The binder, an antibody Fv, covers a patch on a Bacteroidota transcriptional regulator made up of the end of a helix, the loop after it, and parts of neighboring helices and strands. All structures and binding outcomes here are computational predictions, and none comes from an assay.

Target sequence: MELRRDVFQAIADPTRRQIIEMLAASDMNMRSVADHFDMSRQAVALHMKVLEACGMLTITRSGREKHCTIIPAKLSEVHAWTEQFRSFWTAKLASLRQLVENGATELPAATVPQPGLHKKRKK

Starting Fv: VH: EVQLQQSGAELVRPGSSVKISCKGSGYSAYIPAVNWVKQRPGQGLEWIGQILYLSGITNYNGKFKGKATLTADKSSSTAYMQLSSLTSEDSAVYFCASGSFDTRGVLEFWGQGTSVTVSS VL: DIVLTQSPASLTVSLGQRATISCRASESVRSGGTNYLHWYQQKPGQPPKLLIYRGSNLASGIPARFSGSGSRTDFTLTINPVEADDVATYYCQQHLKFPWTFGGGTKLEIK

Co-folded model of the target and the binder:
Amino acid sequence: MELRRDVFQAIADPTRRQIIEMLAASDMNMRSVADHFDMSRQAVALHMKVLEACGMLTITRSGREKHCTIIPAKLSEVHAWTEQFRSFWTAKLASLRQLVENGATELPAATVPQPGLHKKRKK
Amino acid sequence: EVQLQQSGAELVRPGSSVKISCKGSGYSAYIPAVNWVKQRPGQGLEWIGQILYLSGITNYNGKFKGKATLTADKSSSTAYMQLSSLTSEDSAVYFCASGSFDTRGVLEFWGQGTSVTVSS
Amino acid sequence: DIVLTQSPASLTVSLGQRATISCRASESVRSGGTNYLHWYQQKPGQPPKLLIYRGSNLASGIPARFSGSGSRTDFTLTINPVEADDVATYYCQQHLKFPWTFGGGTKLEIK
């Protein structure tokens, strides 16, 4: 079976996200990665193969051991996808800030409780 | 310009415990992990272990298993090391150290050190 | 554990001369074309300071008179020319595999 090289599918699994975090902290051999999980080494190796197939890490034989190194460039696809939603949060935080600052300066202003009449003035 | 600020010097009795802290700060204060290093007076450097801020995953030097316990509080960007069952062999300066994502695994940033003195 | 053996333990040089410090690893610290060997400078009362990382890369803010060379098991830190500010102890360190280990240190003095 040919593994899909979709980065989003690769990071959907919590175990694979933890593996990414570990390798973001330092390069590690396969044994060290596997020792942190309560699953067989074969199961961890399958997770590692999914990440390797999508280009997120490399596995290199070093003597009798396999050494794992993260390839951070592939994560730029995830960053680009999430970045489009950042402006939503930025706009929401700016609106919240404006509400707080305008609330402090509108102390004498009457509330506008009337149906169909909201604060309609250009600010 | 990551900065690591450690808690102050400790004078403690044999058999007791001590907990020292390492707080990260700076404009790009993202530090994936904190490492702890021991240095006895007039001696070299010895790696104790590391802790990952986000998950709390730890890696220990087997020599310090049972002696050192690493924890982290990601909300305050603070890592902790607790040393238990203290003896004179534990009298040392303890450093925290870390690297950025680009220098991962390299000890680029160092705290100022925390002196622990175990007085019999 | 990977043992790092530094030589010499102590080194005395004249100002302006070349200082050479060796670090030998008990097994290769090279993988995937990368040497996982780093050099630090430590002055009394101070934390260590990164000089060279991954065998030969000069750390930010470190003068070009510091250089690193070598591969796999044999590494060298070179200081040329030696200046008064270089009086310190120098350590090599590997992070290829856990536990991470340091060399025993080399004390540099000026005569």

HC and LC denote the binder's heavy and light chains, each numbered sequentially. Every design mutates the parent sequence, the best one so far.

HC Q50W is predicted to be neutral for binding. In CDR-H2, glutamine grazes target S26 and tryptophan only grazes target M28, while HC N59 loses its hydrogen bond to target H36. The parent sequence stays.

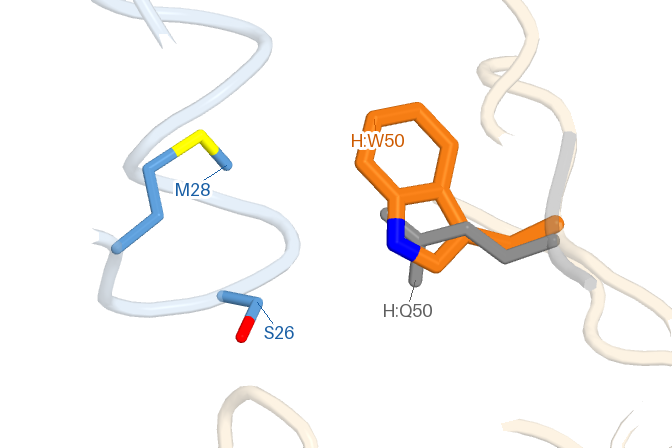
HC Q50W beside target S26 and M28, with the old side chain gray, the new one orange and target residues blue. Here and below, any dashes link polar atoms that lie close in one sampled model; some don't hold up in repeat predictions, and the text doesn't count them.

Note: HC F101L + HC R104Y is expected to weaken the complex greatly, and is dropped. In the parent sequence, these CDR-H3 residues both pack against target A24, F101 also meets target P72, and R104 forms a salt bridge with target D27. Tyrosine cannot supply that charge, but the mutant has no reliable pose, so the cause is uncertain.

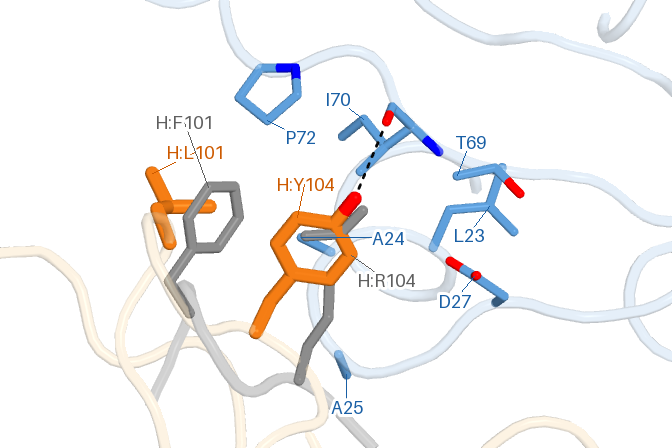
HC F101L + HC R104Y with target L23, A24, A25, D27, T69, I70 and P72.

The next design carries HC A33F + HC R104D + LC F98L. The predicted outcome is a steep decline, again without a trustworthy pose, and it is discarded. Aspartate at HC 104 may repel target D27. However, the design also enlarges an alanine near target A25 and removes a ring from target M28, so no single mutation can be blamed.

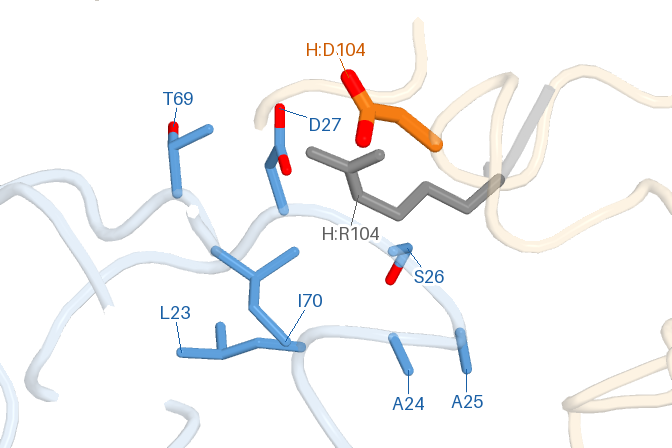
HC R104D laid onto the parent sequence's pose, with target L23 to D27, T69 and I70.

HC L52N + HC L54F + LC R30G weakens modelled binding and is not kept. HC N52 hydrogen-bonds to the backbone of target E21 and M22, where leucine packed. HC F54 packs against target E21 and A24, but the hydrogen bonds from HC 54 and 55 to E21 disappear, plausibly a costly loss. LC 30 only brushes target S62, before and after.

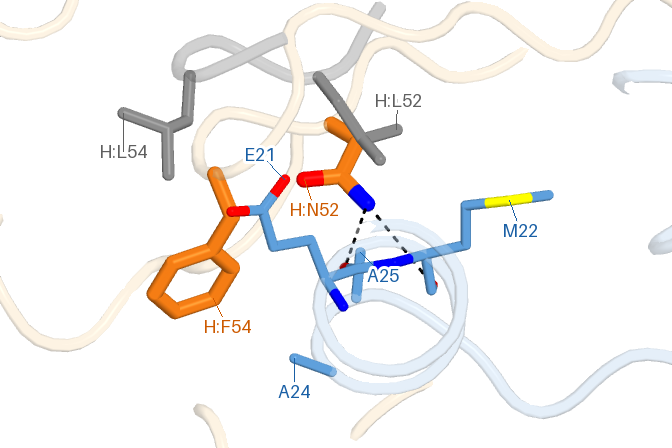
HC L52N + HC L54F with target E21, M22, A24 and A25.

For LC F98L alone, the prediction in a word is worse. This CDR-L3 phenylalanine rests on target M28, whereas leucine merely skims target M28 and S32. Methionine pairs well with aromatic rings, and the smaller side chain probably fills the space poorly. Phenylalanine stays.

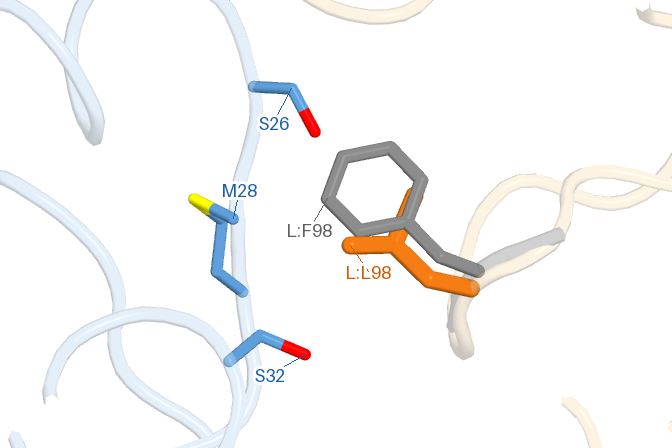
LC F98L with target S26, M28 and S32.

LC S31Q is computed to be neutral for binding. The longer CDR-L1 side chain keeps its contact with target H67 and adds a hydrogen bond to target T60, which may do little more than replace one with water. Serine is retained.

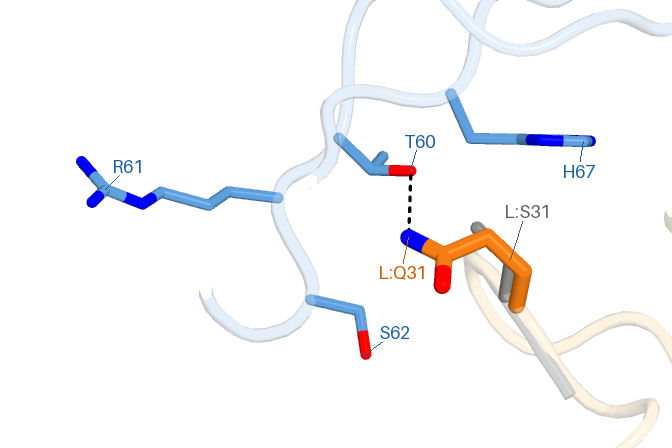
LC S31Q with target T60, R61, S62 and H67.

Note: LC R30Y is expected to leave the complex essentially unchanged, and is not adopted. Both side chains lie at the rim, hardly reaching target S62. LC Y36 gains a hydrogen bond to target H67, to no evident benefit.

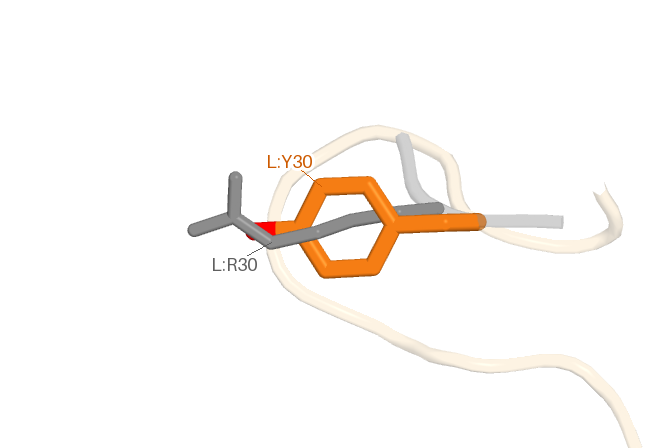
LC R30Y, with no target residue close enough to be drawn.

Another design makes HC P32I + HC I57L + LC W100R. The predicted outcome is no real change. HC I32 covers target A24 and A25 as proline does, while HC L57 keeps target M22 but loses target H36. LC R100 hydrogen-bonds to target S26, where tryptophan packed. Gains and losses may cancel, and the parent sequence stands.

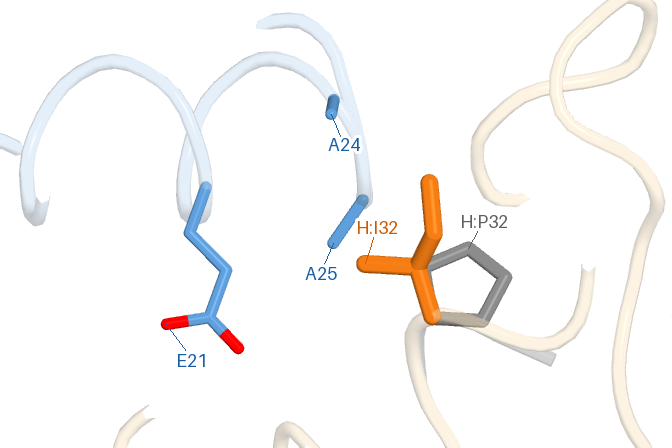
HC P32I with target E21, A24 and A25.

LC K97D strengthens predicted binding. Lysine in this CDR-L3 position pairs with target E65; aspartate instead forms a salt bridge with target R31 and a hydrogen bond with target N29. The shorter, acidic side chain appears better matched, finding two partners in place of one. This design becomes the parent sequence.

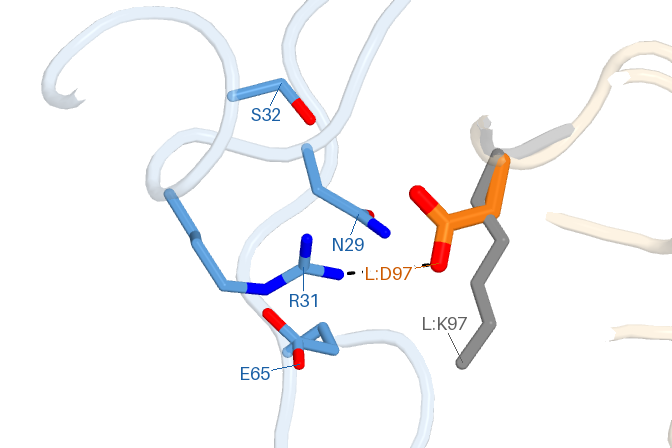
LC K97D with target N29, R31, S32 and E65.

In a word, the prediction for HC P32L is neutral. Leucine in CDR-H1 lies against target A24 and A25, like proline and isoleucine, suggesting that modest nonpolar side chains serve equally well over these alanines. Proline remains.

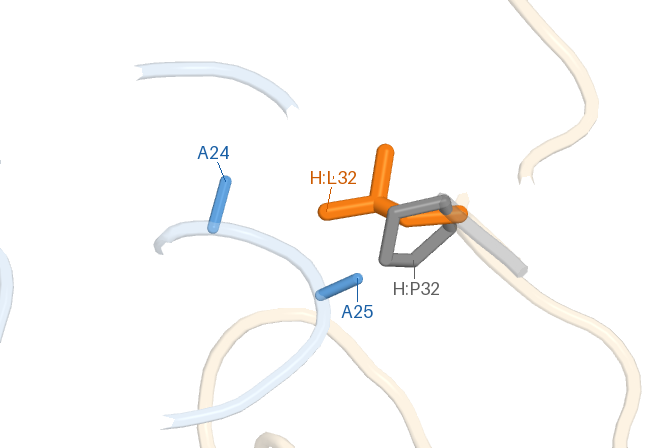
HC P32L with target A24 and A25.

HC Q50W + LC R30E + LC L96N is predicted to be favorable for binding, and all three carry forward. HC W50 now packs against target A25, S26 and M28, far more fully than glutamine. LC E30 stays peripheral, and LC N96 gives up leucine's packing and backbone hydrogen bond to target H67. The seated ring may help, but HC Q50W alone was neutral earlier, so the gain belongs to the combination.

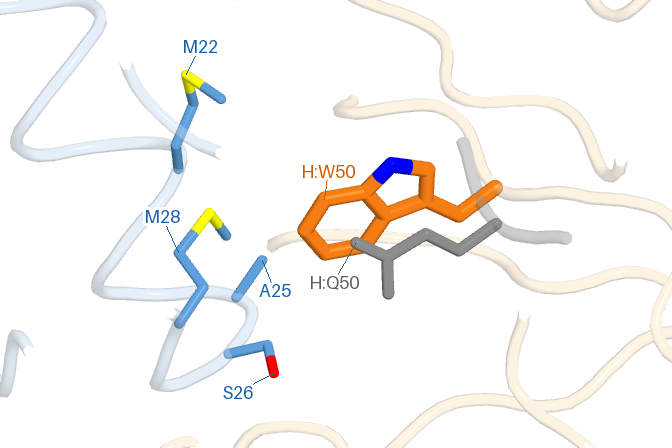
HC Q50W with target M22, A25, S26 and M28.

Note: HC R104K + LC D97L + LC F98D is expected to weaken the complex severely, and is set aside. HC K104 preserves arginine's packing and its salt bridge to target D27. LC L97, however, cannot pair with target R31, and LC D98 loses the ring's contacts with target M28 and S32. These CDR-L3 losses are the likelier cause, though the design does not separate them.

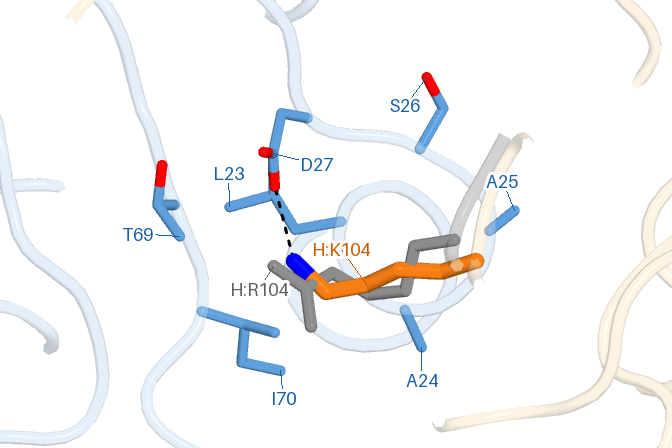
HC R104K with target L23 to D27, T69 and I70.

The binder next receives HC T103I + LC W100R. The predicted outcome is an improvement, and both enter the parent sequence. LC R100 replaces packing on target S26 with a hydrogen bond, which suits a serine, and HC R104 regains contact with S26. Neither residue at HC 103 touches the target steadily. Since LC W100R also appeared in a neutral design, the contacts do not settle which mutation helps.

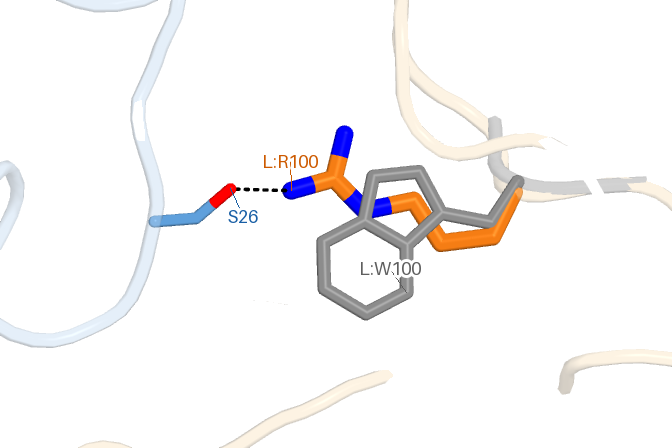
LC W100R beside target S26, with the old binder laid onto the new pose.

HC P32Y + HC I57F + HC F101Y weakens modelled binding and is dropped. HC Y32 still covers target A24 and A25, and HC F57 adds target F37 to isoleucine's contacts with target Q18, M22 and H36. HC Y101 keeps target P72 but loses target A24 and I70. Its hydroxyl may suit that nonpolar patch poorly, or the added bulk elsewhere may be responsible.

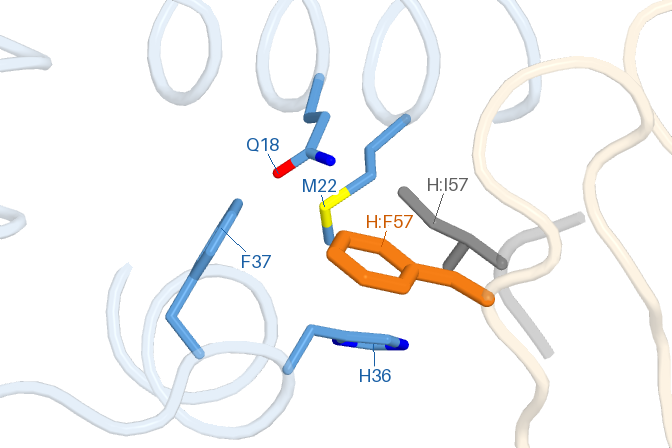
HC I57F with target Q18, M22, H36 and F37.

Put briefly, the prediction for HC L52Y is much worse, so leucine stays. Tyrosine keeps the packing on target E21 and M22, reaches target A25 and hydrogen-bonds to the M22 backbone. Yet HC L54 loses contact with E21, and HC S55 loses its backbone hydrogen bond to it. The ring probably displaces CDR-H2, disrupting bonds that also vanished in the design containing HC L52N.

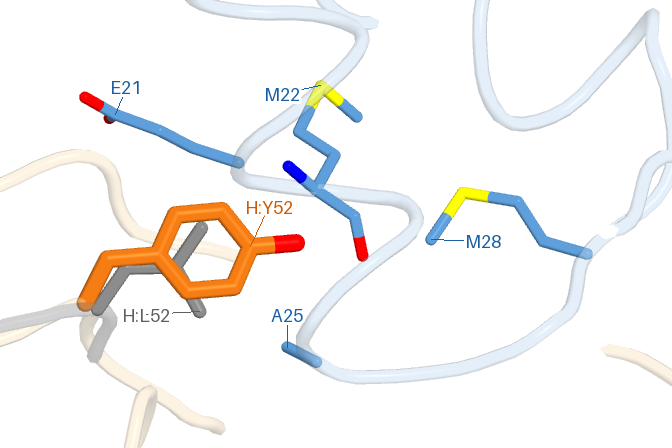
HC L52Y with target E21, M22, A25 and M28.

HC Y30D is computed to be neutral for binding and is not kept. This CDR-H1 tyrosine only skims target E21 and A24, and aspartate makes no lasting contact. HC F101 also loses target I70 and P72 at no clear cost, so those contacts may be dispensable.

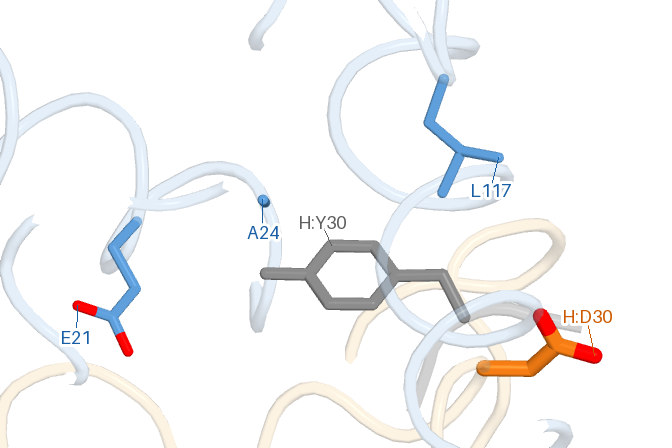
HC Y30D with target E21, A24 and L117.

The best design overall carries HC Q50W + HC T103I + LC R30E + LC L96N + LC K97D + LC W100R. It is predicted to bind far better than the starting Fv, with a confidently modelled interface.

Final Fv: VH: EVQLQQSGAELVRPGSSVKISCKGSGYSAYIPAVNWVKQRPGQGLEWIGWILYLSGITNYNGKFKGKATLTADKSSSTAYMQLSSLTSEDSAVYFCASGSFDIRGVLEFWGQGTSVTVSS VL: DIVLTQSPASLTVSLGQRATISCRASESVESGGTNYLHWYQQKPGQPPKLLIYRGSNLASGIPARFSGSGSRTDFTLTINPVEADDVATYYCQQHNDFPRTFGGGTKLEIK

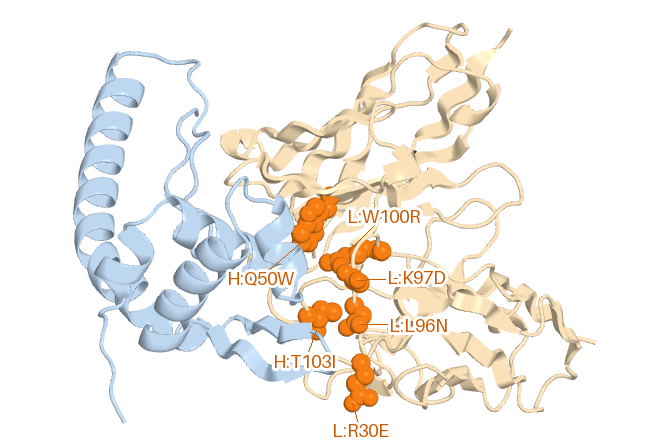
The final complex, with the target pale blue, the binder pale orange and side chains that differ from the start as orange spheres.

For this target, the predictions favor an acidic residue at LC 97 facing target R31 and N29, phenylalanine at LC 98 on target M28, and leucine at HC 52, with HC 54 and 55 hydrogen-bonded to target E21. These preferences have support from single mutations. Combined mutations suggest keeping a positive charge at HC 104 for target D27 and phenylalanine at HC 101 near target A24. HC W50 over target A25, S26 and M28, and LC R100 at target S26, are favored only alongside other changes.

HC 30, HC 32, LC 30 and LC 31 each tolerate substitution without predicted gain. The changes to avoid are a bulky ring at HC 52, loss of the ring at LC 98 and, less certainly, loss of the charges at LC 97 or HC 104. Added contacts do not appear to compensate for loosening the hold of CDR-H2 on target E21.